# Swapping residues in an antibody Fv against a DUF736 protein

The target is a DUF736 domain-containing protein from Pseudomonadota.

Target sequence: MAQIGQFTRTATGYSGQLRSFGLDEQLVIIPAEPSDAKNAPDYRVYLDSEDGPEVGPAWKDASEHAGEFLSLKLDGPIFPFPIRARLFQSGDDPSSWGLHWKRPRKREDQE

Starting Fv: VH: EVQLQQSGGELAKPGASVKMSCKSSGYNFTLHSMHWAKQAAGAGLEWIGYIYADTGTTAYNAAFKGKATLAADKSSSTAYMAAAALTSEDSAVYYCARLHIRYQSYWGQGTTLTVSS VL: DVLMTQAPLTLPVSLGDQASISCRSSQALSYSNGSTSLEWYLQKPGQSPALLIYKASNRASGVPDRFSGSGSGTDFTLKISRVEAEDLGVYYCFQLFHNLGTFGGGTKLEIK

Predicted complex (target, then binder):
């Protein structure tokens, strides 16, 4: 997976840049309000600041090989296509997080 | 509804240690940072630091490095603050708070620490 | 670290007066998009602090419109257009810019 952004875990969530696909955008990732809905997001992603437009949901996720990460779905007028990405801790620093692009499967291209 | 319930008041002797708790409910504890603040009698609020329970990430006011230690237990949704080598200057009310989000901030009721001279 | 300086330290007022409290930061508190990371809290006697204003000018839920915040950069002001008895207490400005928090020294709003 290609790295498309760099984020920092802050007191209020994650904050960082998306620099790929012709984009150079500040994003903030803020905890979502509690919800009983099935598959409710854990986080919401905003442009520029928490007052900016919402550009997608995020969830806490895990795999045996990668450990814990966030799964992001980014979409909105500024995006050339819906972006699926994963946010992983970078190295030993628990505050440093890399955003990695997940290339769409060929099945997704048919929809 | 978000609630932060702090542990009861503490009486300690100089040189002792204390560990106080802040139990949260009404939100997902692991997604938010928990902040701590000190308020000595007749004084203003001092920010101590925060902990992000999910990763154990902390940040501290330089004045409290080596004095305060923040911890969290994800399974019980409880944050802790420990203080060591207590002096009378550590006598204060200590608050936990979920701060600085786009909806609201929430504060515990405070824990009073009295260090006898 | 960011220093937060409030003035005045004590503000005696009569009920119905306008009150004005200032807060100055040692560094600018603006994000690149121009939004400002500055909050105001009120601590009433015997209570925990409660949020009044976030982002320098936005009232928190349930805060009366007689409270208004303004300012940008390093200079911020909280105004109360008509002071009521429930407004008495200590006001704090607060910043969490760059992931390290700082309260101002506080301004006690009191009668006379």

The site spans R9 to G13, I30 to E33 and the acidic loop from D48 to G52, with nearby residues including Y43, Y46, K60, E68, P94 and S95. Binder residues carry HC or LC for heavy or light chain, and unprefixed residues are the target's. Numbering is sequential along each chain. All structures and binding effects here are computed, not measured.

## Round 1: LC K55N and LC L96Y

It seems that LC K55N with LC L96Y, placed in the starting design, is very unfavorable to predicted binding. Originally, LC K55 forms a salt bridge with D51 and LC L96 rests against A11. The variant cannot be placed reliably on the target, so neither lost charge nor added bulk can be singled out.

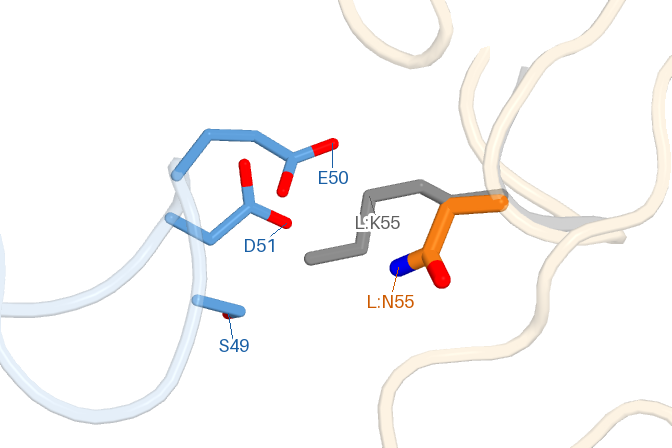
LC K55N near S49, E50 and D51, laid onto the earlier pose, with the old side chain gray, the new one orange and target residues blue. Only one of the repeated predictions is pictured each time, with dashes for its possible hydrogen bonds; the text counts only contacts that most of the models share.

## Round 2: HC T55W and HC Y103M

Introducing HC T55W and HC Y103M sharply decreases predicted affinity. HC T55 only grazes P94 and W97, while HC Y103 lies against E33. Tryptophan might crowd the former spot and methionine gives up an aromatic face, but the modelled complex is too uncertain to test either idea.

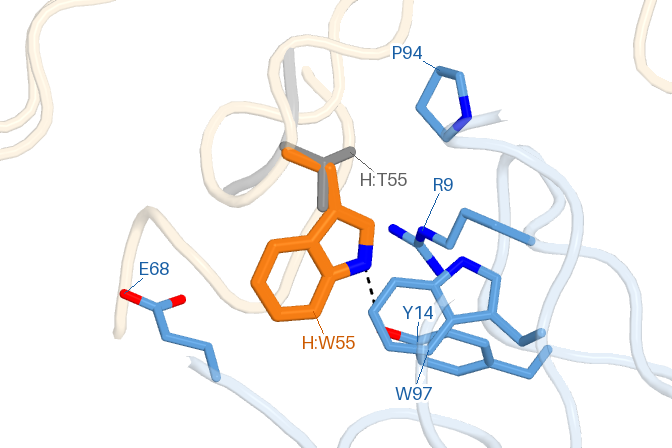
HC T55W with R9, P94 and W97.

## Round 3: LC L96S and LC N99I

With LC L96S and LC N99I introduced, computed affinity falls steeply. Both original residues meet the target at A11, LC L96 through nonpolar contact and LC N99 through a hydrogen bond to its backbone. Serine offers less greasy surface and isoleucine lacks an amide, though no dependable pose shows which matters. The starting design stays.

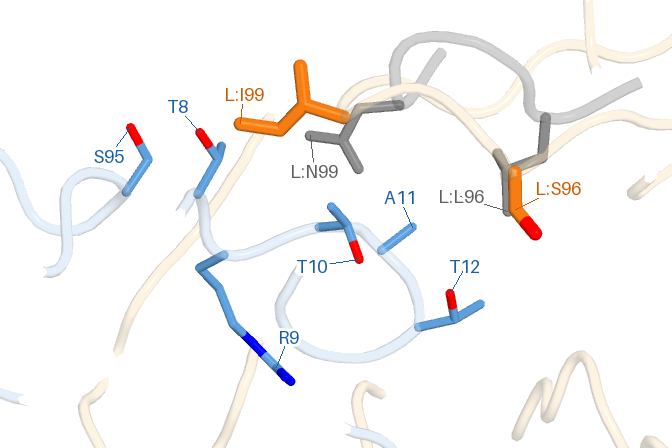
LC L96S and LC N99I around T10, A11 and T12.

## Round 4: HC S33A

For the HC S33A variant, the predicted result is a large gain. The serine hydrogen-bonds to the A11 backbone, whereas alanine hardly reaches A11. Meanwhile HC Y52 trades its bonds to R9, Y14 and Y43 for bonds to the backbone of T10 and A11. Removing the hydroxyl plausibly lets the tyrosine settle against this loop. The swap is carried forward.

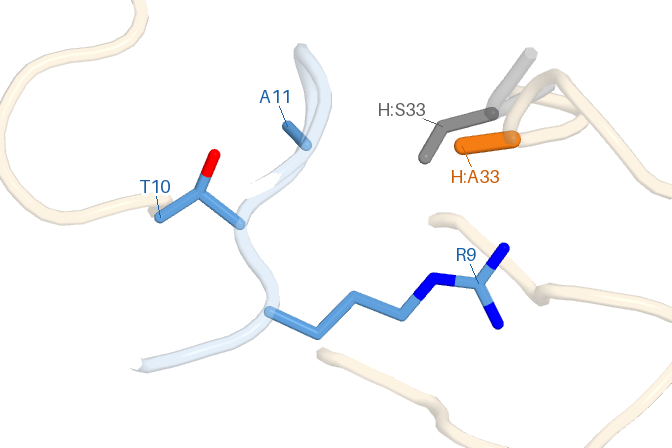
HC S33A beside R9, T10 and A11.

## Round 5: HC T55S and HC I101P

For HC T55S with HC I101P, the model expects binding to rise. Serine keeps the hydrogen bond that threonine now makes to R9 but leaves W97. Proline, in CDR-H3, keeps isoleucine's contact with T12 but leaves E50. Elsewhere, HC Y50 gains a bond to the A11 backbone and LC S35 one to D51. Proline may stiffen its loop, although the swaps' contributions cannot be separated. Both are kept.

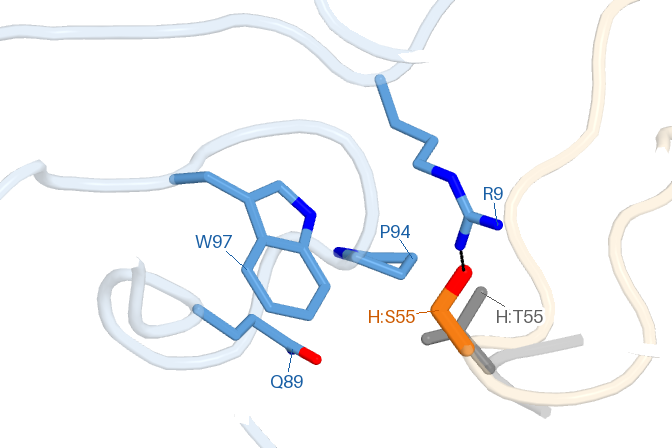
HC T55S with R9, P94 and W97.

## Round 6: LC N99L

It seems that LC N99L, placed in the best design so far, is strongly unfavorable in the model. Asparagine sits against T10 and bonds to the A11 backbone, while leucine does neither and merely brushes R9. The two are similar in size, so the missing polar group is the likely cause, which also fits round 3.

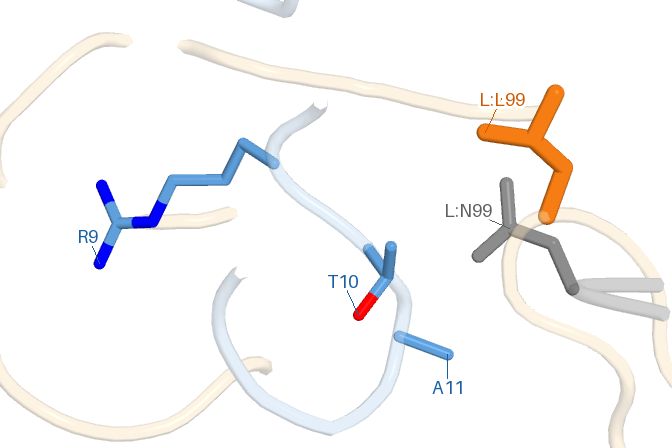
LC N99L beside R9, T10 and A11.

## Round 7: HC T57Q and LC K55N

Introducing HC T57Q and LC K55N leaves predicted affinity about unchanged. Glutamine stays against P94 and S95 but bonds to the backbone of R9 instead of P94. Asparagine replaces the D51 salt bridge with a hydrogen bond, and LC N58 also bonds to D51. Neutral partners may therefore suffice there, which casts suspicion on LC L96Y in round 1, unless HC T57Q is masking a cost. Neither swap is kept.

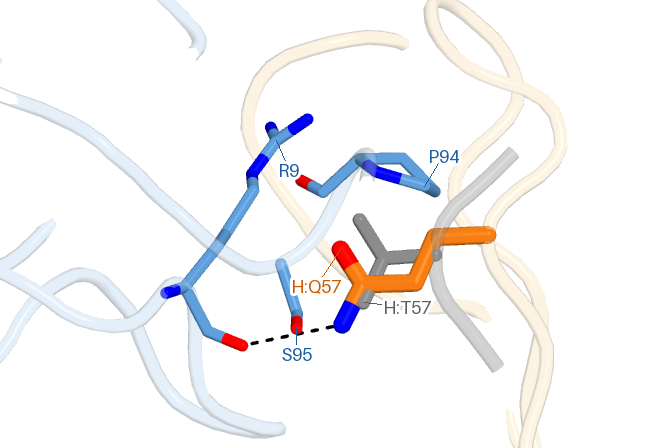
HC T57Q with R9, P94 and S95.

## Round 8: HC G56N

With HC G56N introduced, computed affinity holds roughly steady. Glycine and asparagine both only skim P94, so the added side chain apparently finds little to engage from this part of CDR-H2. Glycine stays.

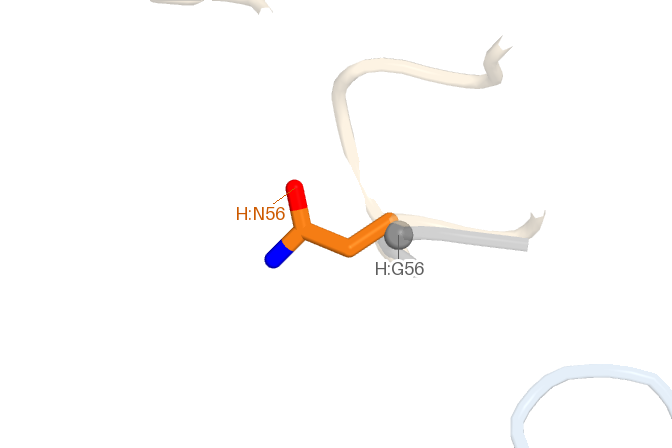
HC G56N, with no target residue near enough to be drawn.

## Round 9: HC H32G and HC Y52S

For the variant with HC H32G and HC Y52S, the prediction is a large loss. Glycine gives up histidine's contact with P31, although its backbone bonds to R9 and Y43. Serine still touches R9 but loses tyrosine's bonds to the backbone of T10, A11 and G13, probably because it is too short. The new contacts do not appear to make up for the missing rings.

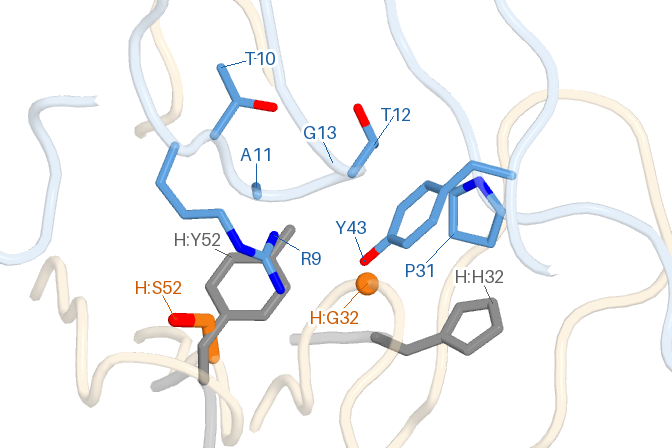
HC H32G and HC Y52S with R9 to G13, P31 and Y43.

## Round 10: HC H32Y and LC N33D

For HC H32Y with LC N33D, the model expects binding to rise. Tyrosine lies against P31 as histidine does, and aspartate retains asparagine's hydrogen bond to S49. Aromatic rings suit proline, and a carboxylate accepts hydrogen bonds well, but a few contacts vanish elsewhere and the interface does not clearly explain the gain. Both swaps join the best design so far.

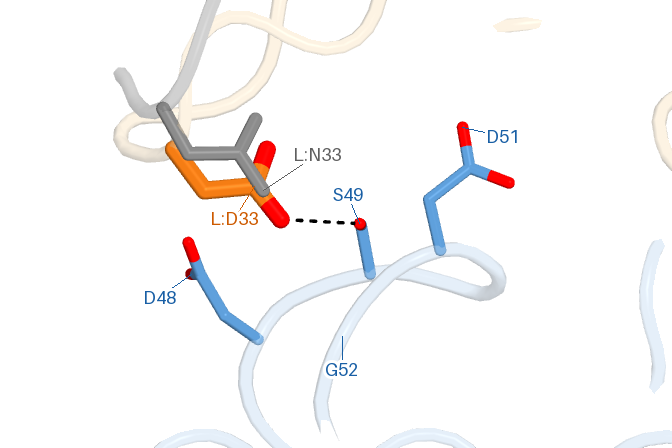
LC N33D beside D48, S49 and D51.

## Round 11: HC Y50F and HC Y52S

It seems that HC Y50F with HC Y52S is very unfavorable to modelled binding. Phenylalanine still covers T10 and A11 but, lacking a hydroxyl, loses the bond to the A11 backbone. Serine again forfeits the bonds to T10, A11 and G13. Both swaps withdraw partners from the same stretch of backbone, a likely reason for the drop.

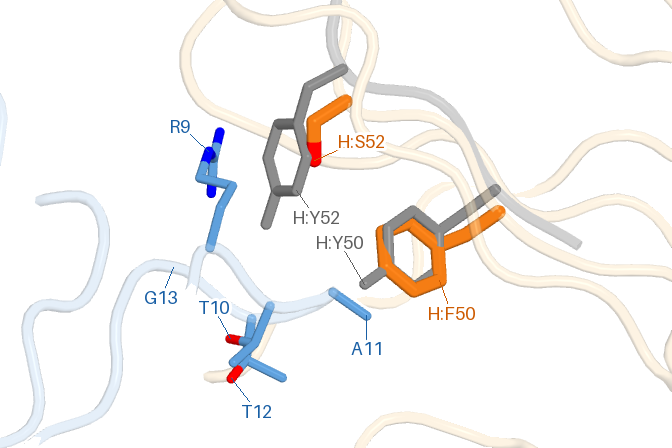
HC Y50F and HC Y52S along R9 to G13.

## Round 12: HC Y103R and LC S32D

Introducing HC Y103R and LC S32D decreases predicted affinity. Tyrosine by now lies against P31 and E33 and bonds to the P31 backbone. Arginine keeps only the E33 contact, with no salt bridge, and HC H100 loses T12. LC S32 grazes D48, whereas aspartate makes no lasting contact, perhaps repelled by the acidic loop. Either swap could be responsible.

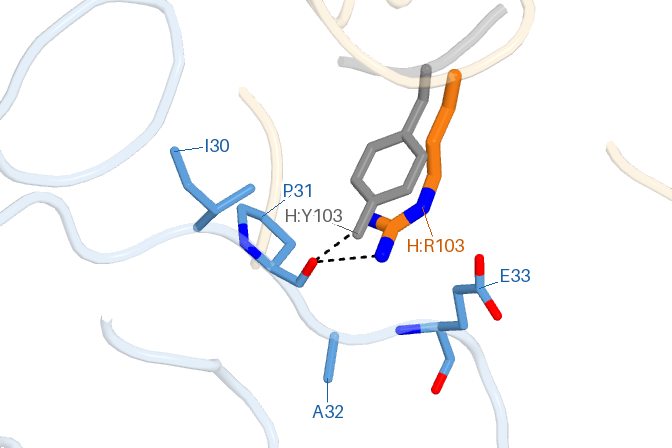
HC Y103R with P31, A32 and E33.

## Round 13: HC Y52H and LC Y31K

With HC Y52H and LC Y31K introduced, computed affinity falls sharply. Histidine bonds to R9 and the T10 backbone but no longer to A11 or G13. LC Y31 rests on S49 and E50 and hydrogen-bonds to E50, while lysine finds no stable partner. Opposite charge alone does not appear to replace a well-seated ring.

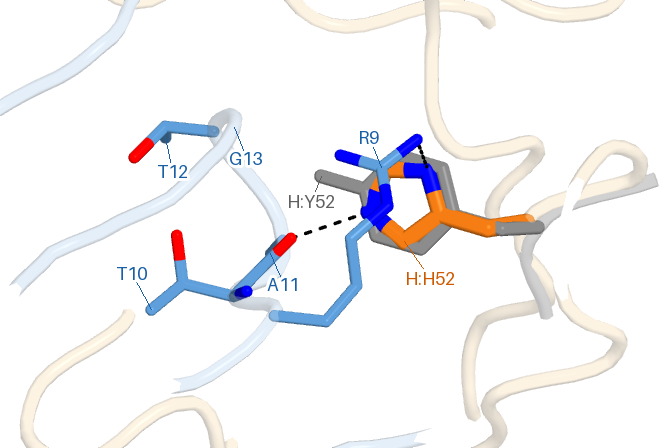
HC Y52H along R9 to G13.

## Round 14: LC S32N and LC D33E

For the variant with LC S32N and LC D33E, the predicted result is a loss. Asparagine, like serine, is only marginally in touch with D48. Glutamate loses aspartate's bond to S49, and HC H100 gives up T12 and I30. Since asparagine and aspartate both make the S49 bond, glutamate may simply be too long.

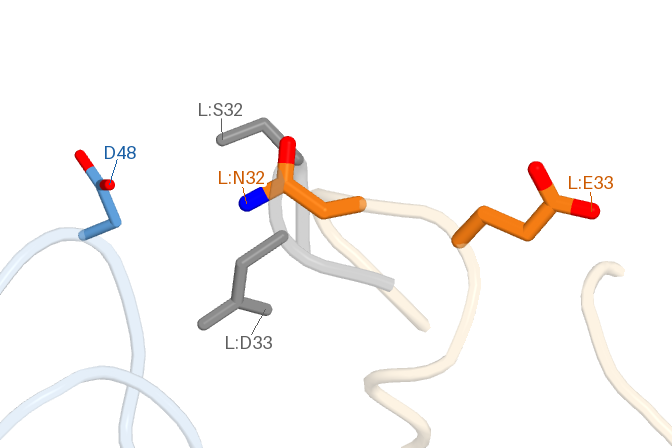
LC S32N and LC D33E near D48, with the old binder laid onto the new pose.

## Round 15: HC Y32K and HC Y103V

For HC Y32K with HC Y103V, the model expects binding to fall steeply. Lysine still touches P31, but valine loses it and scarcely reaches E33. HC H100 again leaves T12, while HC R102 gains a salt bridge to D51. Stripping both rings from around P31 probably outweighs that new charge pair.

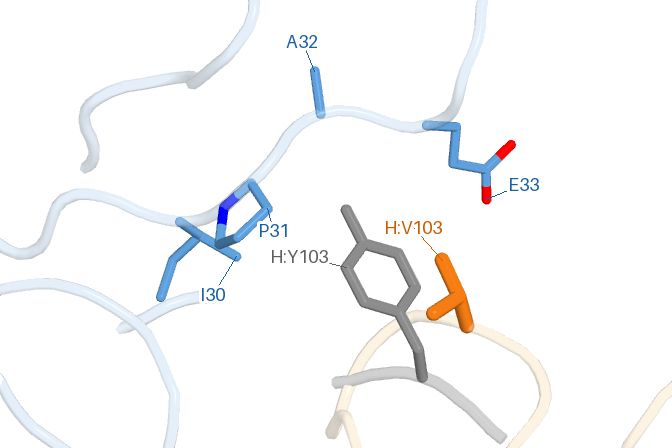
HC Y103V with P31, A32 and E33.

## Round 16: HC Y52W and LC N99D

It seems that HC Y52W with LC N99D is strongly unfavorable to predicted binding. Tryptophan spreads over R9, T10, T12 and G13 and bonds to the T10 backbone, but loses the bonds to A11 and G13. Aspartate preserves asparagine's contacts with T10 and A11. The lost bonds point toward tryptophan, though a cost from the added charge cannot be excluded.

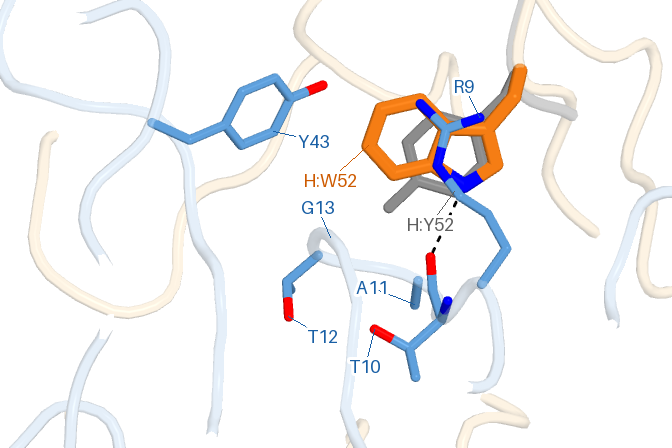
HC Y52W with R9 to G13 and Y43.

## The best design and what the target wants

The best design comes from round 10 and carries HC H32Y, HC S33A, HC T55S, HC I101P and LC N33D. It has a confidently modelled interface and is predicted to bind far better than the start.

Final Fv: VH: EVQLQQSGGELAKPGASVKMSCKSSGYNFTLYAMHWAKQAAGAGLEWIGYIYADSGTTAYNAAFKGKATLAADKSSSTAYMAAAALTSEDSAVYYCARLHPRYQSYWGQGTTLTVSS VL: DVLMTQAPLTLPVSLGDQASISCRSSQALSYSDGSTSLEWYLQKPGQSPALLIYKASNRASGVPDRFSGSGSGTDFTLKISRVEAEDLGVYYCFQLFHNLGTFGGGTKLEIK

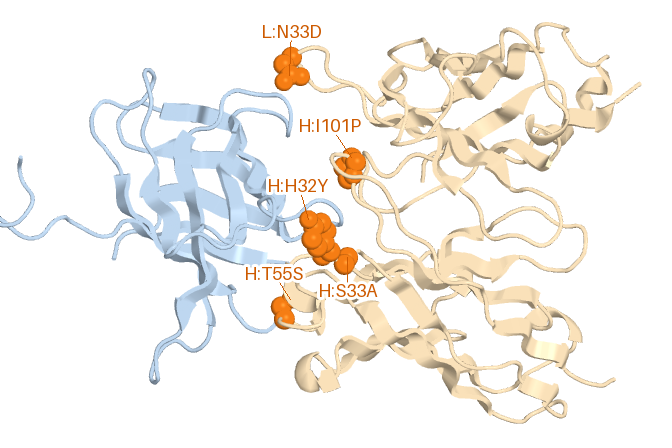
The final complex, with the target pale blue, the binder pale orange and side chains that differ from the start as orange spheres.

The predictions favor hydrogen bonds to the backbone from T10 to G13, supplied by HC Y50, HC Y52, HC H100 and LC N99. They favor alanine over serine at HC 33, apparently to let HC Y52 engage that loop. Around P31 they favor rings at HC 32 and HC 103. At the acidic loop, the favored design offers LC Y31 and HC R102 to E50, a short polar residue at LC 33 to S49, and LC K55 to D51, though that charge may be dispensable. HC D54 pairs with R9 and K60, and HC K74 with E68, but neither is tested by a swap.

The clearest thing to avoid is a nonpolar replacement for LC N99. The predictions also disfavor every variant that replaces HC Y52, HC Y103 or LC L96, or that puts lysine at LC 31 or glutamate at LC 33, although each of these comes paired with another swap.